# Reshaping a minibinder against a Porcincola intestinalis protein

The starting design is a 63-residue helical minibinder that lays its second helix across the target, a putative phage metallopeptidase domain-containing protein from Porcincola intestinalis. All structures and binding effects described here are predicted by computer rather than measured in a laboratory.

Target sequence: MSKEPERAYLSDEFSKMGKEIIDGHADLQFITELGLTIGFLTSNKLKKHDGMAVFADCRKVSEFYKQEFVPFDFLITVYQNTCEFAHFTEKEYRILLYHELLHVGAKQNEKTGEVSMFVRPHDVQEFRTIIDQFGIDWATKGIRPSDSVHAGKFVGELYDEGEDTEEKTGEEDQIQA

Starting design: MTLEEKFEYAKAHVDDDEADEFADILWVAYQRAKDPDTRSQLYSFYRRASRKFGLPVAPPDDQ

The predicted pose of the binder on its target:
Amino acid sequence: MSKEPERAYLSDEFSKMGKEIIDGHADLQFITELGLTIGFLTSNKLKKHDGMAVFADCRKVSEFYKQEFVPFDFLITVYQNTCEFAHFTEKEYRILLYHELLHVGAKQNEKTGEVSMFVRPHDVQEFRTIIDQFGIDWATKGIRPSDSVHAGKFVGELYDEGEDTEEKTGEEDQIQA
Amino acid sequence: MTLEEKFEYAKAHVDDDEADEFADILWVAYQRAKDPDTRSQLYSFYRRASRKFGLPVAPPDDQ
């Protein structure tokens, strides 16, 4: 069937790039401050979502898996063949990794001090023609919830969609959208 | 629980849509393991999980 077995590898190159991105962006500094650990993988798998190739994803690692199998809170996988087919430059890899790092979320319970982790959804999902004509804030009148509440805790705290919202374990990102 | 028992518990609670992540975690754990017995055991876990969920099975690393 395939000449090469499908597998993922820890990537020192993406780990270094990811660290540079975290250090260079204020909205990601909570990752270092909370001691969150991220494994960066490159994969030769072809992953599809809704019939479209996936360039990368960000997955939350359960506490059980972190305790027993891997020392990571999150895994970010770059699907190398998809990126190479699209002729990604280094700049595009950095944008991709920044995008995936923005999925990293954490909230500290004010009563117990316990940190919970989750995968943040995208801020918007919208048709290109709407964005091109009216921008991303046409319905909210330029008011963005995440920008209005930074009480010195965590950026991701404001994306807690209520205590009744079911948690997600991962997000798949299709860069074509 | 032994590591074997922890693996069987995890495998029994993984949904089909989480299977790829589970296999990836086991493969990464295998790649990082230094103890030969642990390394062999983790490859066995990876292989068994992959087969249960119909995922491709990579051969062990030569290193």
């Amino acid at each position: 069937m395939s000449k090469e077995p499908e597998r993922a590898y820890l990537s020192d190159e993406f780990s270094k790039m990811g660290k540079e991105i975290i250090d260079g962006h204020a909205d990601l500094q909570f990752i270092t401050e909370l001691g969150l650990t991220i494994g960066f993988l490159t994969s030769n798998k072809l992953k599809k979502h809704d019939g479209m190739a996936v360039f990368a994803d960000c997955r939350k690692v359960s506490e059980f898996y972190k305790q027993e199998f891997v020392p990571f809170d999150f895994l970010i996988t770059v699907y190398q063949n998809t990126c190479e087919f699209a002729h990604f430059t280094e700049k595009e890899y950095r944008i991709l990794l920044y995008h995936e790092l923005l999925h990293v979320g954490a909230k500290q319970n004010e009563k117990t001090g316990e940190v919970s982790m989750f995968v943040r959804p995208h801020d918007v999902q919208e048709f290109r023609t709407i964005i091109d004509q009216f921008g991303i804030d046409w319905a909210t009148k330029g008011i963005r919830p995440s920008d209005s509440v930074h009480a010195g805790k965590f950026v991701g705290e404001l994306y807690d969609e209520g205590e009744d919202t079911e948690e997600k374990t991962g997000e798949e990102d299709q860069i074509q959208a | 629980m032994t590591l074997e028992e922890k693996f069987e518990y995890a495998k029994a609670h993984v949904d089909d849509d989480e299977a790829d992540e589970f296999a990836d975690i086991l493969w990464v754990a295998y790649q990082r393991a230094k103890d030969p017995d642990t390394r062999s055991q983790l490859y066995s876990f990876y292989r068994r999980a992959s087969r249960k969920f119909g995922l491709p099975v990579a051969p062990p690393d030569d290193q």

The binder's D20 and D24 form salt bridges with target K45 and R59. Farther along helix 2, hydrophobic side chains meet target L10, L41, Y65, F69 and V70, while binder W27 hydrogen-bonds to the backbone of target A8. Helix 1 rests against target F64 and E68, and the binder's tail reaches target P5 and R7.

Each mutant is built on the baseline, the best design so far, and compared with it. All changes are in the binder.

## Helix 1 and the entry to helix 2

The first mutant, K6V, replaces a lysine that lies against target F64 and forms a salt bridge with target E68. Predicted affinity is about the same, so the baseline stands. Valine gives up the charge pair but touches target F64, E68 and F69, suggesting that nonpolar contact can substitute for it.

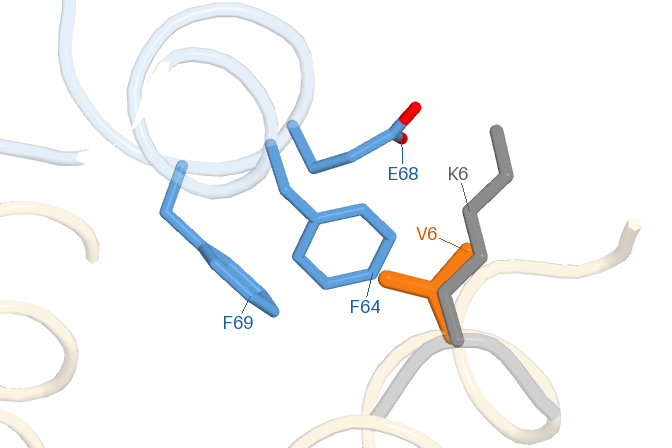
K6V beside target F64, E68 and F69, with the old side chain gray, the new one orange and target residues blue. In every panel, a dashed line is a polar contact in that particular model; the text goes by what most predictions agree on, which may be fewer bonds.

D16P alters a helix 2 residue with no steady target contact. Predicted binding hardly moves, and the change is left behind. Proline makes no steady contact either, and its rigid ring is probably tolerated because it sits near the start of the helix.

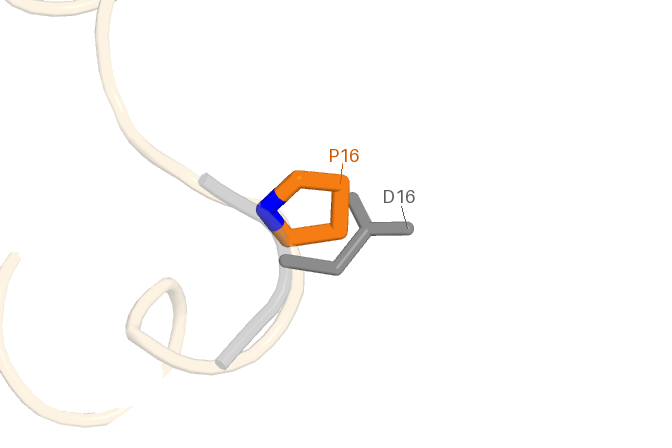
D16P, with no target residue close enough to be drawn.

## The face of helix 2

F22I/D24W/I25L/W27L changes much of the binding face. Binder F22 and I25 touch target Y65, I25 also meets target V70, D24 pairs with target K45 and R59, and W27 lies along target R7 and A8. The combination is predicted to diminish binding and is rejected. No reliable bound structure emerges. Losing the acid or tryptophan's hydrogen bond could each hurt, but the effects cannot be separated.

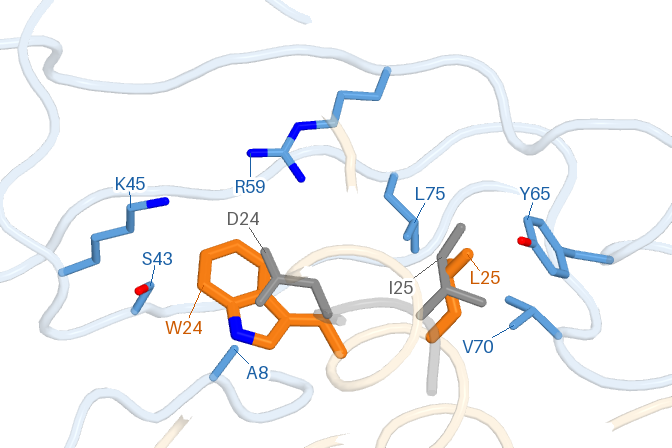
D24W and I25L among target K45, R59, Y65 and V70.

In E18K/Q31L, the original glutamate has no steady partner and the glutamine rests on target Y9. Predicted affinity holds level, and neither change is kept. The lysine only grazes target K168, while leucine preserves the contact with target Y9, which apparently does not require a polar side chain.

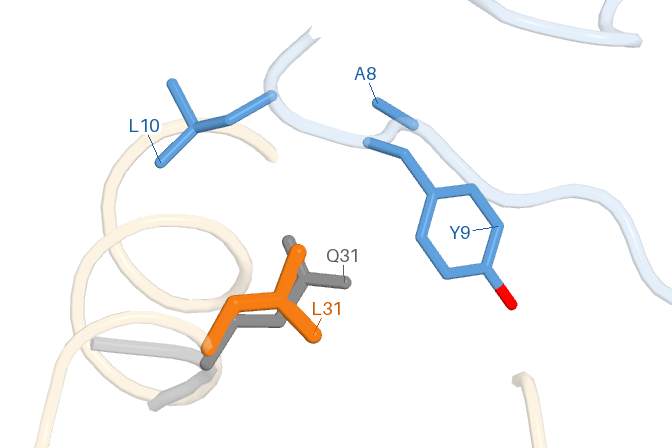
Q31L next to target A8, Y9 and L10.

D24N/I25K/R32Y/A58T revisits binder D24, with its salt bridges, and I25, against target Y65 and V70. It also replaces R32, which lies on target L10 and P71, and A58, near target P5 and R7. Predicted affinity is much lower, and the baseline remains. The model cannot place this mutant with confidence. Neutralizing an acid while putting a lysine against a hydrophobic surface is a plausible cause, though neither is tested alone.

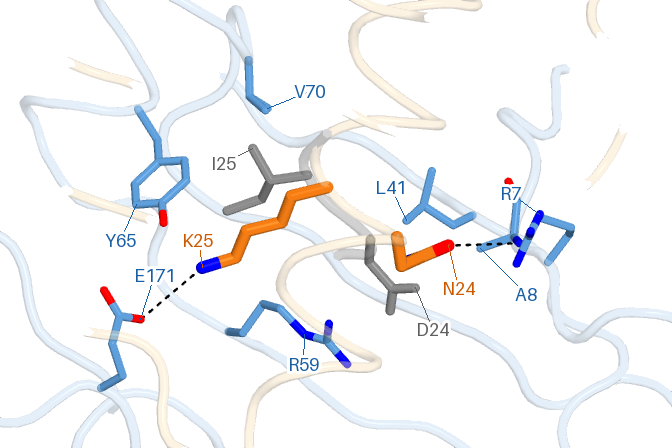
I25K and D24N near target L41, R59, Y65 and V70.

Next comes E21P/A29I, where the glutamate touches target R59 and the alanine sits against target F69. The pair is predicted to diminish binding and is dropped. With no trustworthy complex to inspect, two explanations remain open: proline may distort the helix, and isoleucine may be too bulky for the alanine's space.

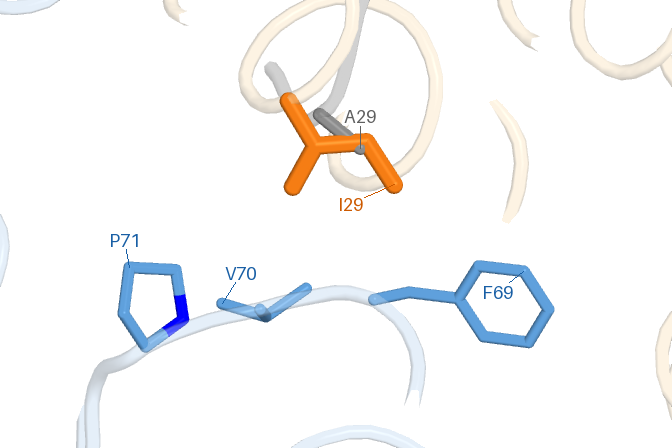
A29I facing target F69, V70 and P71.

L26I swaps a leucine on target F69 for its isomer. The prediction is essentially unchanged, as is the baseline. Isoleucine meets the same ring, so either hydrophobic shape seems to serve.

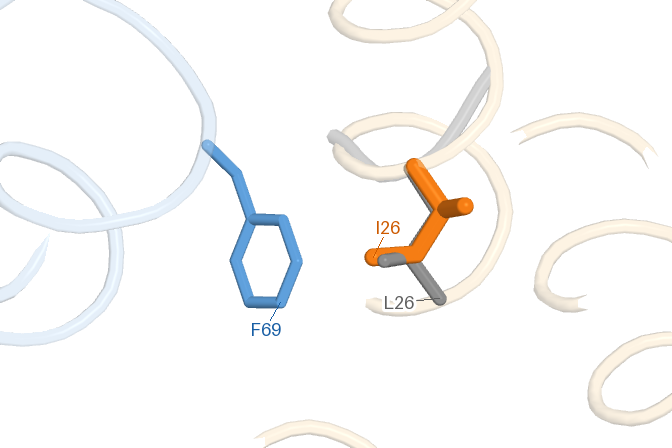
L26I beside target F69.

## The acidic patch and its hydrophobic neighbors

D24E lengthens the acid that pairs with target K45 and R59. This change is predicted to boost binding, and the mutant becomes the baseline. Glutamate keeps the bridge to target R59, loses the one to K45 and adds contact with target A8. Elsewhere, binder W27 gains target Y9 and binder R32 gains target F72, although a few other contacts fade. The extra methylene may let helix 2 settle more comfortably while retaining a charge pair.

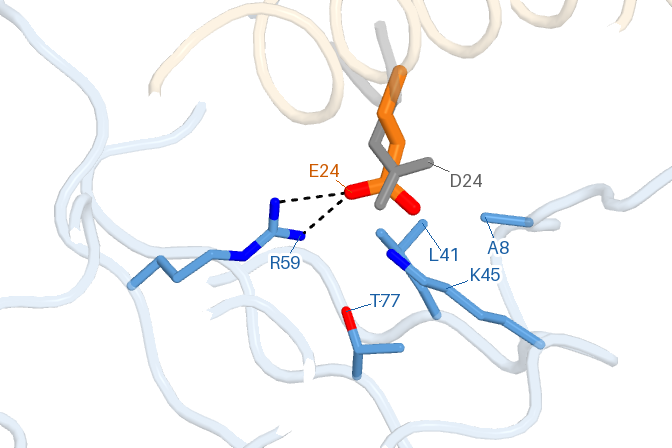
D24E among target A8, L41, K45 and R59.

A29V/R32H replaces the alanine against target F69 and the arginine that now spans target L10, P71 and F72. Predicted affinity falls sharply, so both changes are discarded. The binding mode becomes uncertain. As in E21P/A29I, a branched residue at position 29 may crowd the target, but the shorter histidine could also be responsible.

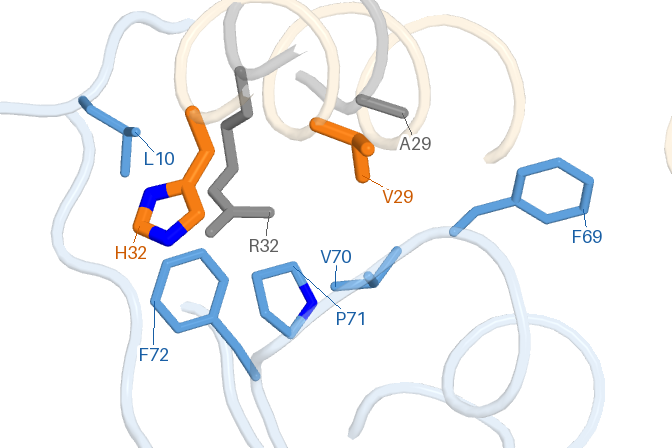
R32H and A29V near target L10, F69, P71 and F72.

K6R/D20E preserves the charges of two salt-bridging residues, binder K6 with target E68 and binder D20 with target K45. Predicted affinity is lower, and the baseline stays. Both bridges survive, but binder I25 loses target F69 and binder W27 loses target Y9, while binder V14 picks up target Y65. The larger side chains may shift how the binder sits.

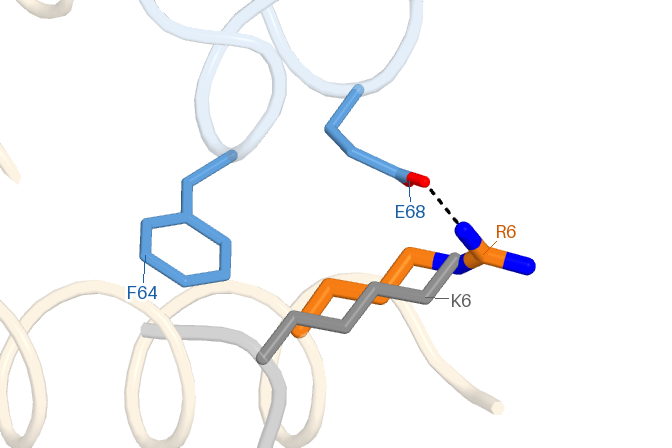
K6R beside target F64 and E68.

D20S/F22H changes the same partner of target K45, along with the phenylalanine on target Y65. This mutant is predicted to diminish binding greatly and is set aside. It yields no dependable docked structure. Serine cannot form the salt bridge and histidine is more polar than phenylalanine, so either could contribute.

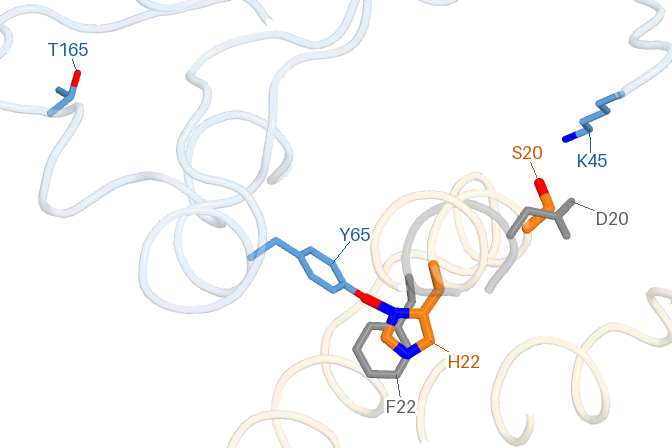
D20S and F22H near target K45 and Y65.

D20E now appears alone, again at the acid paired with target K45. Predicted binding is comparable to the baseline's, and D20 is retained. Glutamate makes the same bridge. This suggests that the loss in K6R/D20E comes from the arginine, alone or in combination.

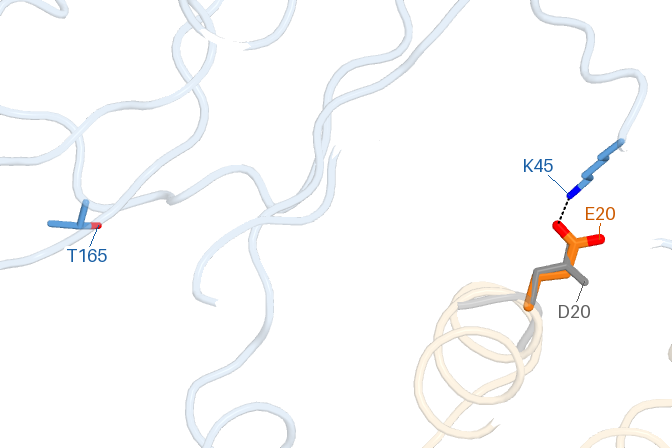
D20E near target K45 and T165.

R32W puts a large ring where arginine covers target L10, P71 and F72. There is no clear difference in predicted affinity, and arginine stays. Tryptophan covers the same residues, so the position seems to need reach more than charge. Binder V28 gains target F72, perhaps offset by losses that include the bridge from binder D20 to target K45.

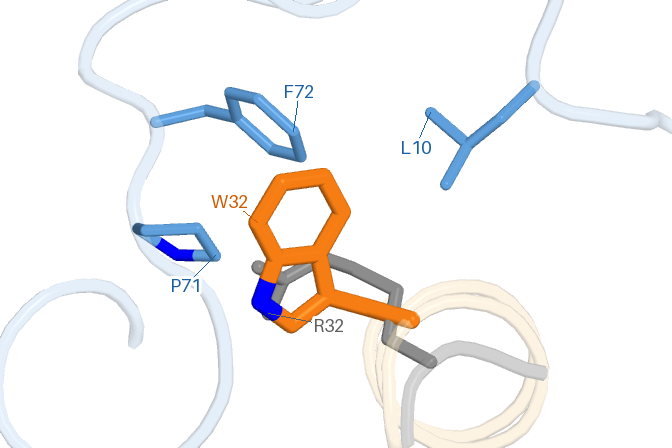
R32W over target L10, P71 and F72.

I25M/L26D alters adjacent hydrophobic residues: the isoleucine contacts target V61, Y65, F69 and V70, and the leucine touches target F69. Predicted affinity is far lower, and the mutant is not kept. Its position on the target is unresolved. Burying aspartate against a phenylalanine would be costly, although methionine may share the blame.

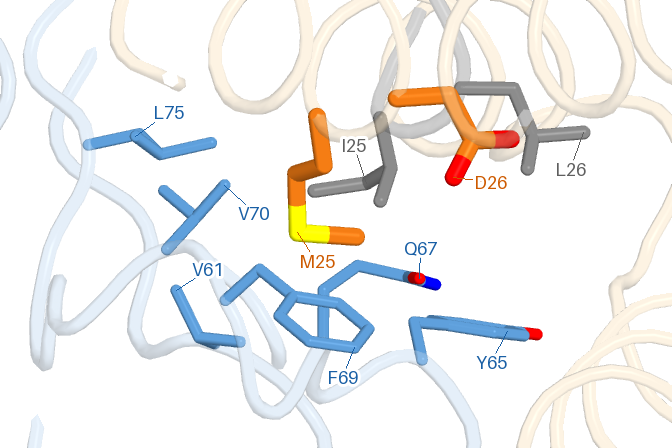
I25M and L26D by target V61, Y65, F69 and V70.

## Helices 1 and 2 together

L3I/Y9I/E21D/V28I spans both helices. Binder L3 brushes target E68 and F69, binder Y9 lies on target F64, binder E21 skims target R59, K60 and Y65, and binder V28 sits against target L10, L41 and V70. Together the changes are predicted to boost binding, giving a new baseline. Binder I3 makes firmer contact, D21 forms a salt bridge with target R59, and I28 also reaches target A8, whereas I9 has no steady partner. Closer packing and the added charge pair are likely contributors, but no change is isolated.

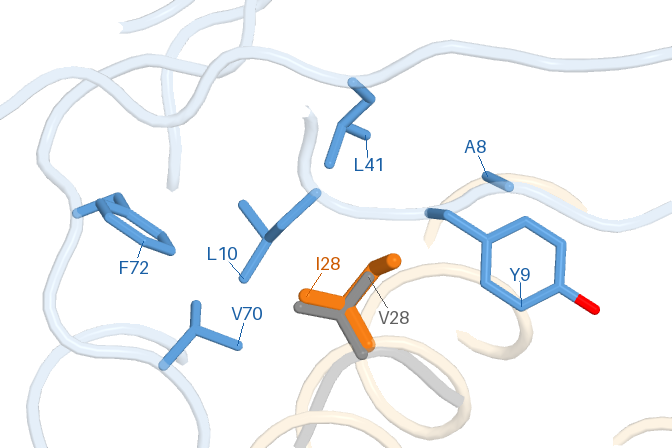
V28I among target A8, L10, L41 and V70.

K6A/I9Y trims the lysine that touches target F64 and pairs with target E68, and returns the unpartnered isoleucine to tyrosine. Predicted affinity is higher, and both changes enter the baseline. Alanine touches target E68 without a salt bridge, and binder Y9 regains target F64. Binder M1 also reaches that ring, and binder Q31 hydrogen-bonds to the backbone of target A8, though binder A10, I28 and L42 shed contacts. Restored aromatic packing, a smaller residue at position 6, or both may explain the gain.

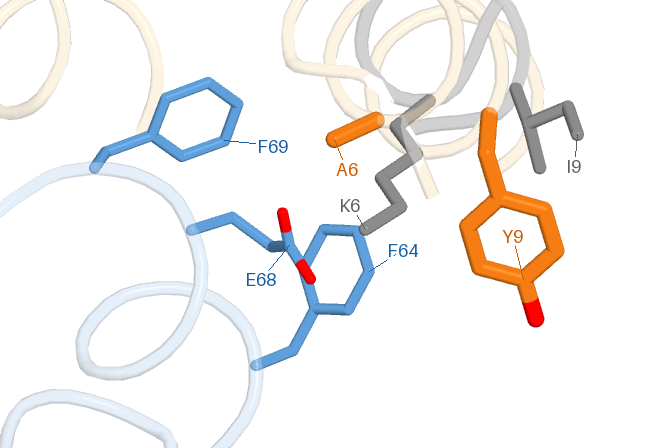
K6A and I9Y near target F64, E68 and F69.

L26I returns on this baseline, where the leucine still rests on target F69. The change is predicted to leave binding much as it is and is not adopted. Isoleucine again preserves the contact, consistent with its earlier behavior.

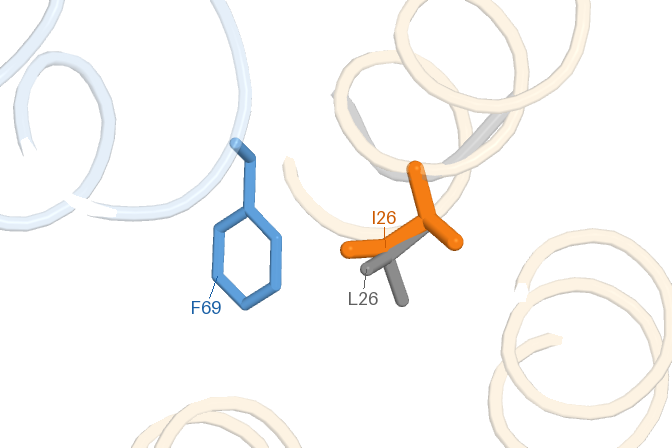
L26I against target F69.

A10K/E24A/Q31R/R32L replaces binder A10, which lightly touches target F64 and Y65, and E24, paired with target R59. It also changes Q31, on target A8 and Y9, and R32, over target L10, P71 and F72. A large drop in affinity is predicted, so the baseline holds. No convincing complex is obtained. Removing the acid and adding positive charge near the target's basic residues may be unfavorable, but the individual effects are unknown.

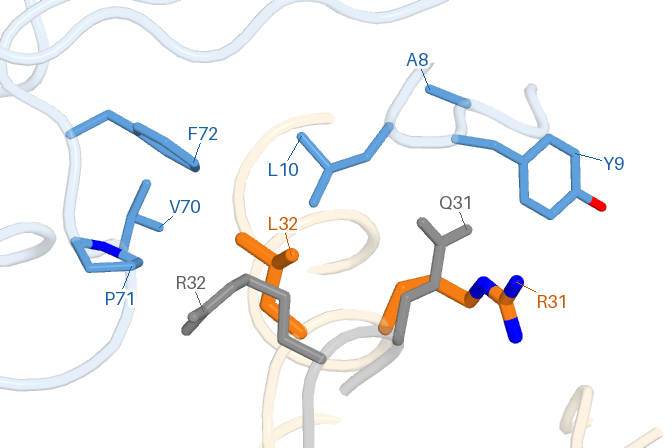
R32L and Q31R near target Y9, L10, P71 and F72.

## The assembled interface

The best design overall carries L3I/K6A/E21D/D24E/V28I, with binder Y9 restored. Its interface is modelled with confidence, and its predicted affinity is far higher than that of the start.

Final design: MTIEEAFEYAKAHVDDDEADDFAEILWIAYQRAKDPDTRSQLYSFYRRASRKFGLPVAPPDDQ

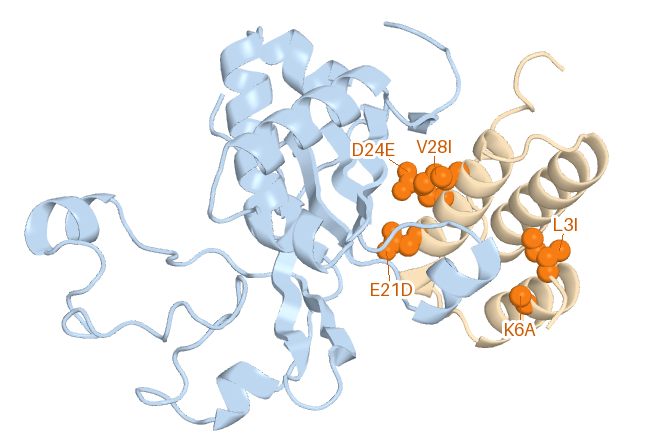
The final complex, with the target pale blue, the binder pale orange and side chains that differ from the start as orange spheres.

## What this target wants

The predictions favor a helix with an acidic patch beside a hydrophobic face. Binder D20 pairs with target K45, where glutamate does about as well, and binder D21 and E24 pair with target R59. Glutamate at position 24 is the only change predicted to help when tested alone.

On the hydrophobic face, the favored design sets binder F22, I25, L26, I28 and a small A29 against target L10, L41, Y65, F69 and V70. Binder W27 and Q31 hydrogen-bond to the backbone of target A8, and position 32 accepts arginine or tryptophan over target P71 and F72. In helix 1, binder I3, A6 and Y9 cover target F69, E68 and F64, and the salt bridge to target E68 appears dispensable.

The predictions argue against removing the acids at binder positions 20 and 24, placing charges at 25 or 26, replacing F22, enlarging A29, putting proline at 21 or using arginine at 6. These warnings all come from mutants with multiple changes, so each marks a risk whose individual cost is uncertain.